# A nanobody against translation initiation factor IF-1

The starting design is a 118-residue nanobody that sits against translation initiation factor IF-1 using all three CDRs and part of its framework. None of these binders has been made or tested, so structures and outcomes alike are computed rather than measured.

Target: MAKEDAIEVEGIVEESLPNAMFRVKLKLDNSDDQVVLAHVSGKIRMHFIRILPGDKVLVQLSPYDLTRGRIVYRFK

Starting binder: QVQLVESGGGLVQAGGSLRLSCAASRSKYPMDEMGWYRQAPGKQRELVADIDIGGDTYYADSVKGRFTIARDNAKNTAYLQMNSLKPEDTAVYYCNAILLAGGIRDLWGQGTQVTVSS

In the middle, binder E33 forms a salt bridge with target R70 and hydrogen bonds to the backbone of target G42, while binder I98 and L100 lie against the same arginine. Binder Y29, P30, I53 and A101 gather around target Y64. Elsewhere, binder Y58 meets target K43 and H47, and binder Y37, N96 and D106 make polar contacts with target R45.

Each step changes the binder, starting from the best design so far, which I call the parent.

## The centre, around target R70

Step 1 is I98G, and the variant's predicted grip on the target loosens sharply. Isoleucine rests against target R70 in the parent, whereas the variant cannot be placed reliably. Glycine removes that packing and frees the backbone, and either could contribute.

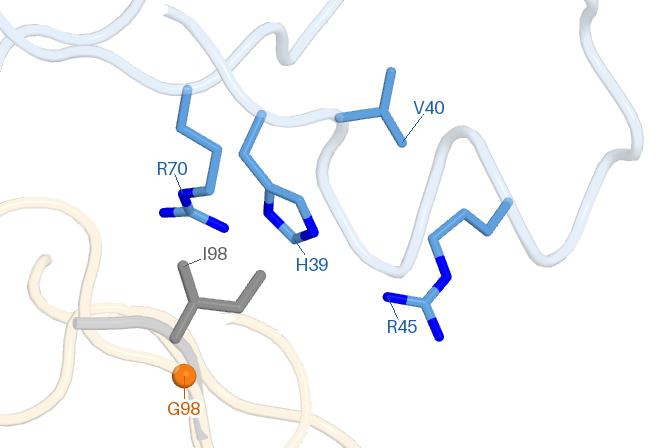
I98G, with the old side chain in gray, the new residue in orange, and target H39, V40, R45 and R70 in blue. Here and below, any dashes link polar atoms that lie close in one sampled model; the text goes by what most predictions agree on, which may be fewer bonds.

Under step 2's E33A, interaction with the target is expected to be strongly disfavoured. No dependable binding pose emerges. Alanine can supply neither the salt bridge to target R70 nor the side-chain hydrogen bond to target G42, which probably explains the loss.

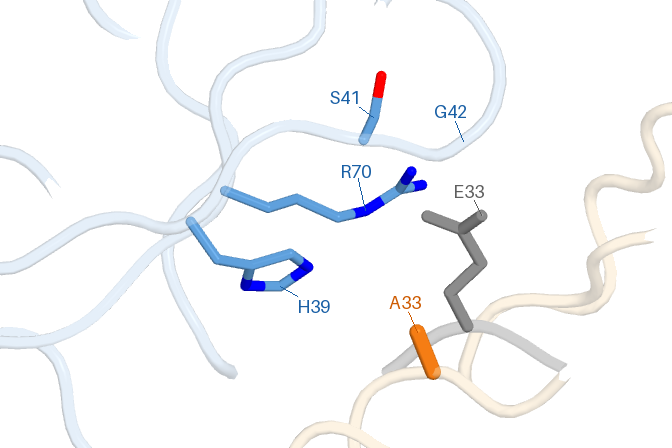
E33A beside target H39, S41, G42 and R70.

Here's what E33Y with N96Q does in step 3: it greatly lowers predicted affinity. The charged partner of target R70 becomes a bulky ring, and the amide that bonds to target R45 grows longer. The resulting placement is uncertain, and the two effects cannot be separated.

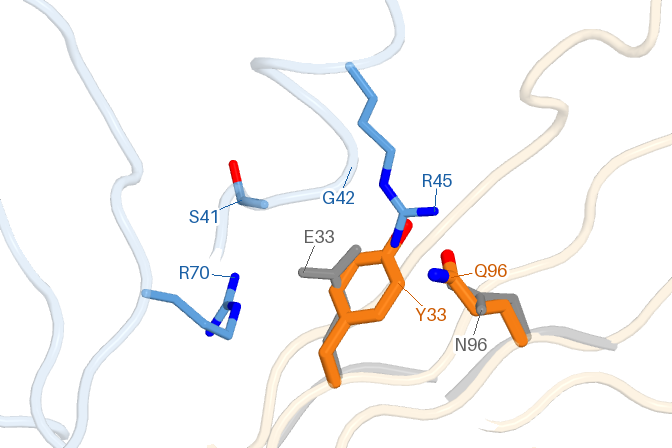
E33Y and N96Q laid onto the parent's pose, with target S41, G42, R45 and R70.

## The target's P63–Y64 loop, the centre and the helix

Step 4 is I53T, and versus the parent it is predicted to be an equally good binder. Isoleucine touches target P63 and Y64, while threonine keeps only the tyrosine. Binder D32 gains a hydrogen bond to target S62 and binder Y58 loses target H47, so gains and losses may cancel. The change is not kept.

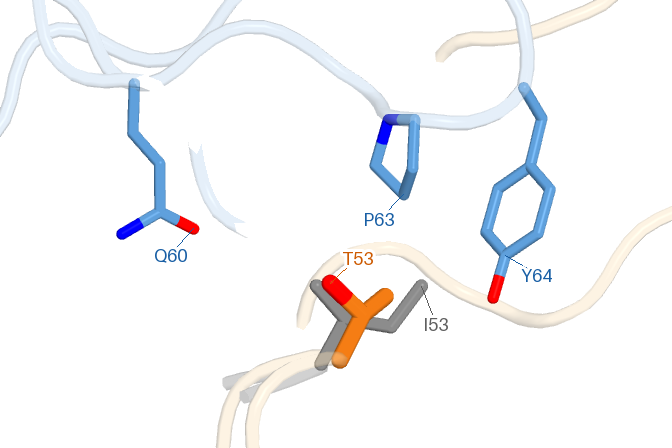
I53T near target Q60, P63 and Y64.

If E33G is made, as in step 5, predicted binding is much poorer. As with alanine, there is no convincing pose, consistent with the glutamate's contacts to target S41, G42 and R70 holding the binder in place.

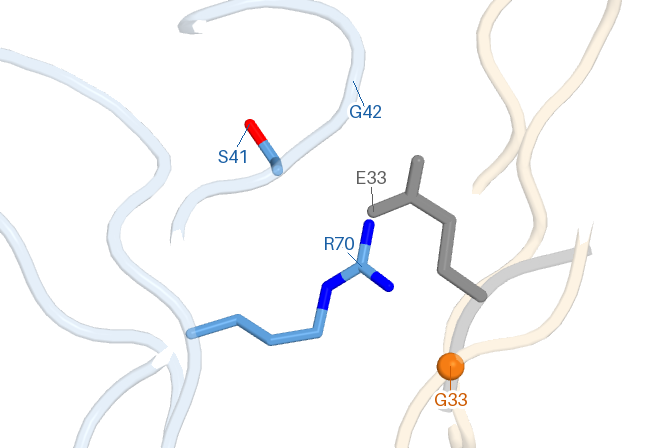
E33G with target S41, G42 and R70.

Step 6 combines E33I and Y58F, and the modelled grip loosens greatly. Isoleucine cannot pair with the charge of target R70, and phenylalanine lacks the hydroxyl for bonding to target H47. The variant finds no reliable position. Earlier steps make E33I the main suspect, though this pair cannot establish that.

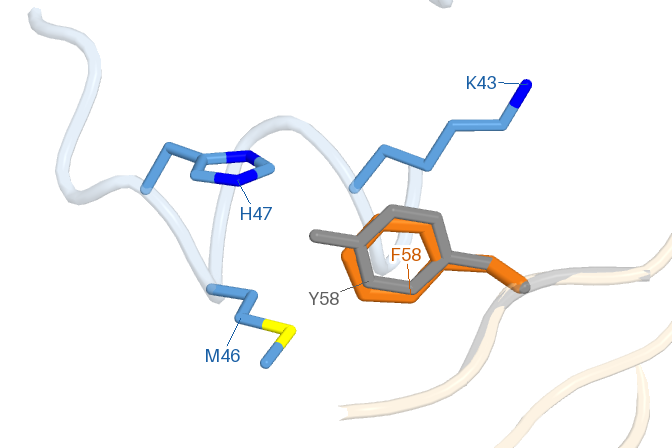
Y58F laid onto the parent's pose, beside target K43, M46 and H47.

Under P30S in step 7, the interaction is predicted to be heavily disfavoured. Proline lies against target Y64, and with serine the complex is no longer well defined. The proline ring may both provide a nonpolar surface and hold CDR1 in shape.

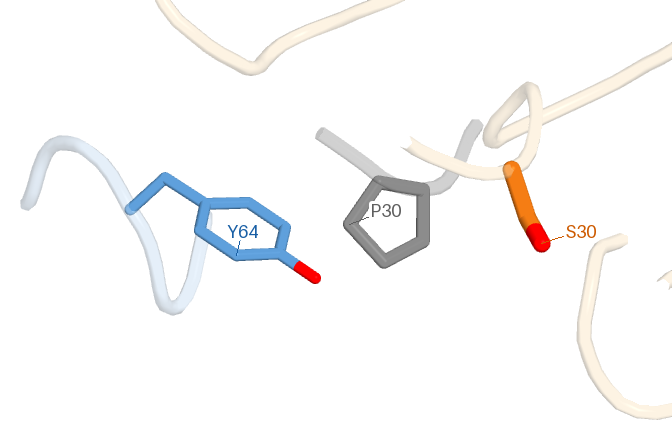
P30S next to target Y64.

Here's what I53L with Y58F does in step 8: it leaves computed affinity about unchanged. Leucine keeps target P63 but loses Y64. Phenylalanine gives up the hydrogen bond yet lies against target K43, M46 and H47. The hydroxyl therefore looks dispensable, which points further to E33I in step 6. Neither change is kept.

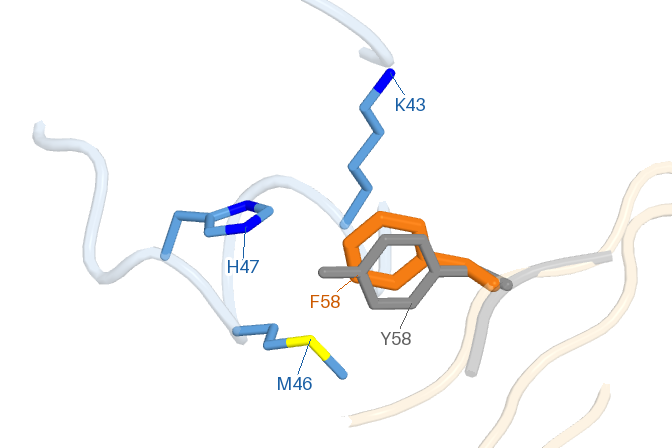
Y58F among target K43, M46 and H47.

## CDR3 at target H39, and the flanking loops

Step 9 is D106T, which versus the parent is predicted to be the weaker binder. Aspartate contacts target H39 and forms a salt bridge with target R45, whereas threonine only grazes the histidine. New bridges from binder E33 and D52 to target R45 and R70, respectively, apparently fail to compensate, and binder D32, I53 and Y58 lose contacts too. The starting design remains the parent.

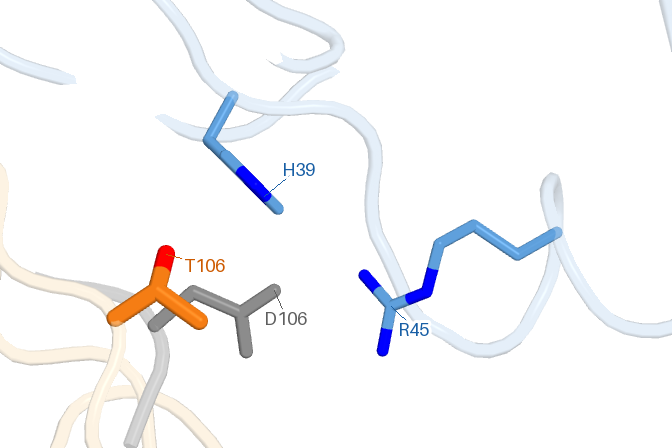
D106T with target H39 and R45.

If G54S and I104T are made together, as in step 10, binding is expected to be better. Glycine hardly reaches target E4, while serine hydrogen bonds to the backbone of target E4 and A6. Threonine keeps isoleucine's contacts with target M21 and H39, drops L37 and A38, and turns packing against target R68 into a hydrogen bond. Either new hydroxyl could be responsible, and both changes enter the parent.

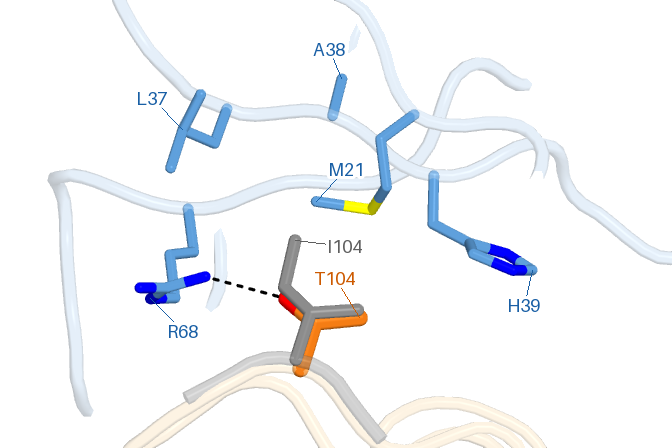
I104T with target M21, L37, A38, H39 and R68.

Step 11 pairs Y29H with I53L, and the predicted grip loosens. Histidine still meets target Y64, but leucine keeps only target P63 where isoleucine also touches E4. Binder S54 loses its bond to target E4 as well. That loss or the smaller ring at position 29 could account for the result, and both changes are dropped.

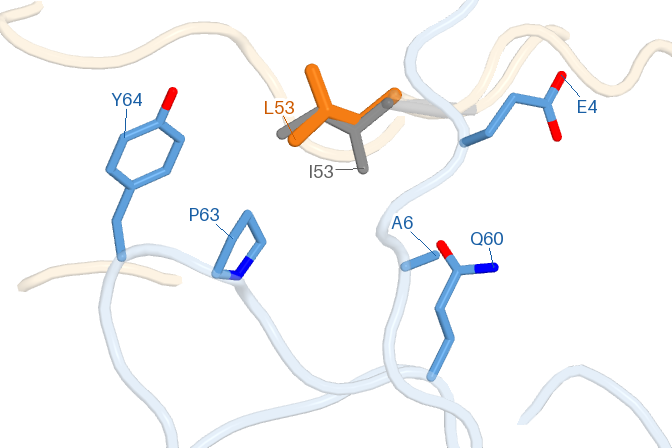
I53L near target E4, A6, Q60, P63 and Y64.

## Target G42, K43 and the N-terminus

Under step 12's E33H, the modelled interaction is strongly disfavoured, and no trustworthy pose is found. Histidine can form hydrogen bonds, but it offers target R70 no negative charge, and its ring may fit poorly beside target G42.

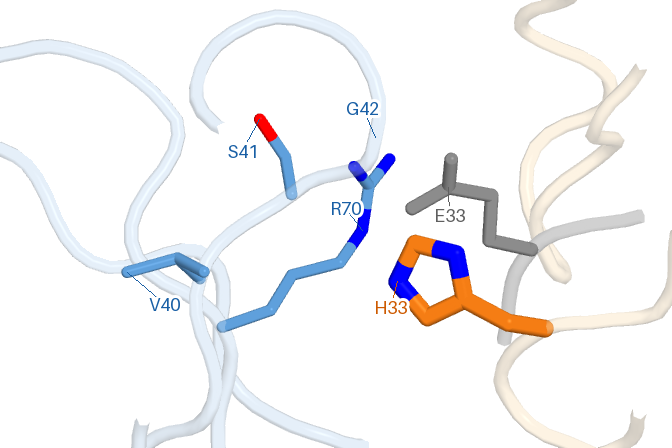
E33H beside target V40, S41, G42 and R70.

Here's what Y58N does in step 13: it raises predicted affinity. Asparagine stays against target K43 and M46 but gives up tyrosine's contacts with target H47, while binder D56 gains a salt bridge to target K43. The smaller side chain may let that charge pair form. Y58N joins the parent.

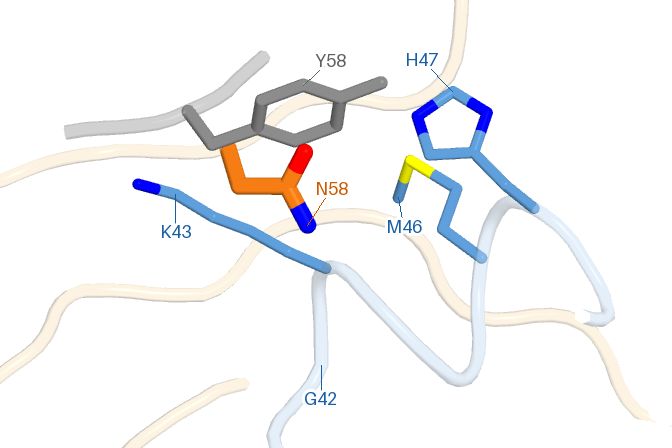
Y58N with target G42, K43, M46 and H47.

Step 14 is G55E, and versus the parent it is expected to bind about equally well. Glutamate rests against target K3, which glycine only brushes, but forms no salt bridge. Contact with a potentially mobile chain end may be worth little, and glycine stays.

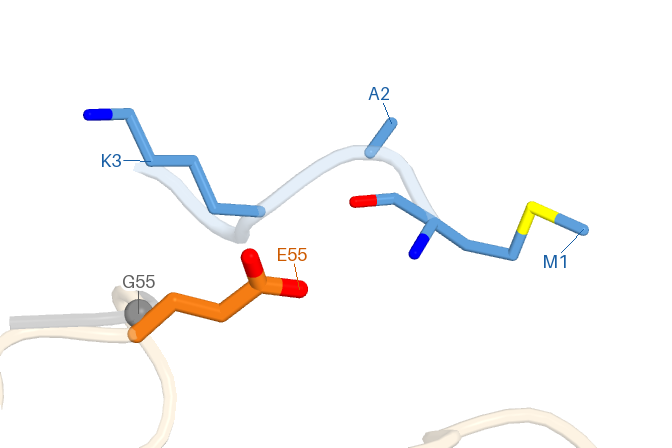
G55E near target M1, A2 and K3.

## The target strands carrying H39, R68 and R70

If E33Q is made, as in step 15, computed binding is far poorer. Glutamine keeps the hydrogen bond to target G42 and still touches target R70, but loses the salt bridge and the contact with target S41. Because the shape is nearly the same, this is the clearest sign that the charge matters.

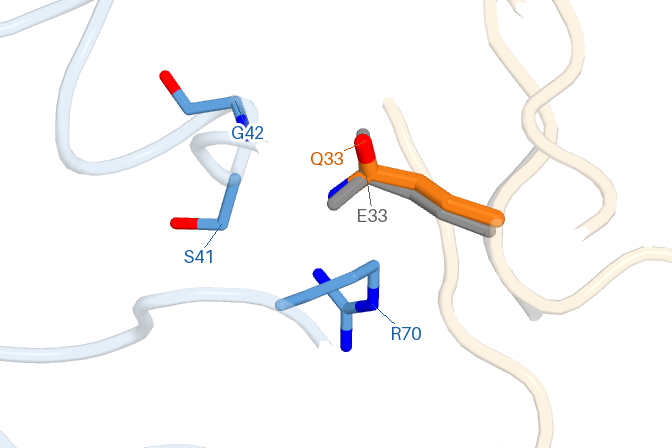
E33Q with target S41, G42 and R70.

With T104Y in step 16, the predicted grip loosens greatly. Tyrosine still contacts target M21 and H39, but hydrogen bonds to target H39 instead of R68. Binder D106 loses its bridge to target R45 and binder E33 leaves target S41, although the two new salt bridges of step 9 appear again. The large ring may be displacing its neighbours, and threonine stays.

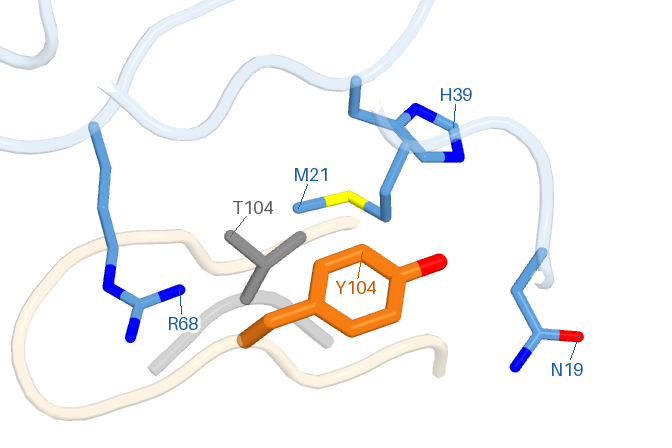
T104Y among target N19, M21, H39 and R68.

Under I98L in step 17, the interaction is predicted to be favoured. In this parent, isoleucine only skims target H39, R45 and R70, whereas leucine settles against H39 and R70, perhaps because it branches farther from the backbone. Binder D52 gains a salt bridge to target R70, while binder Y37 and D106 lose their bonds to target R45. The change is kept.

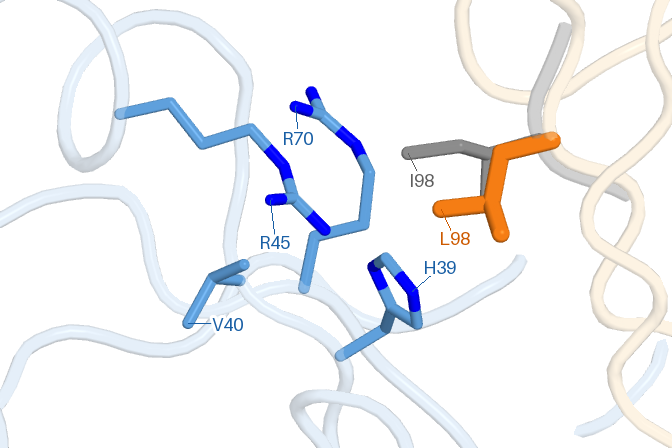
I98L with target H39, V40, R45 and R70.

## The whole interface

The best design carries G54S, Y58N, I98L and I104T. It is predicted to bind far better than the start, with a confidently modelled interface.

Final binder: QVQLVESGGGLVQAGGSLRLSCAASRSKYPMDEMGWYRQAPGKQRELVADIDISGDTNYADSVKGRFTIARDNAKNTAYLQMNSLKPEDTAVYYCNALLLAGGTRDLWGQGTQVTVSS

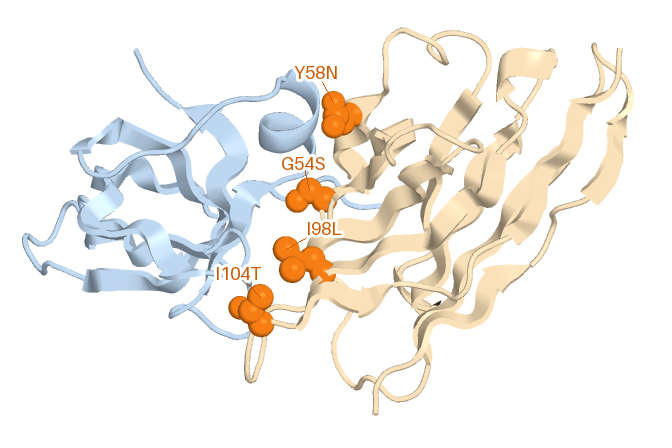
The final complex, with the target in pale blue, the binder in pale orange and the changed side chains as orange spheres.

Above all, the predictions favour a binder built around target R70: glutamate at binder position 33, supported by D52, with leucines at 98 and 100 lying against the arginine. They also favour proline at 30 against target Y64, and asparagine at 58, which may help binder D56 reach target K43. Small hydroxyl side chains at 54 and 104 are favoured as a pair, though only T104's hydrogen bond, to target R68, remains evident in the final interface.

Binder positions 53 and 55 look more tolerant. The predictions argue against replacing E33, even with glutamine, and against glycine at 98, serine at 30 or tyrosine at 104. Threonine at 106 is also disfavoured, yet the best design lacks the D106 salt bridge, so that contact alone may not explain the preference. New salt bridges appear in both stronger and weaker predicted binders, so weigh each against what is lost around it.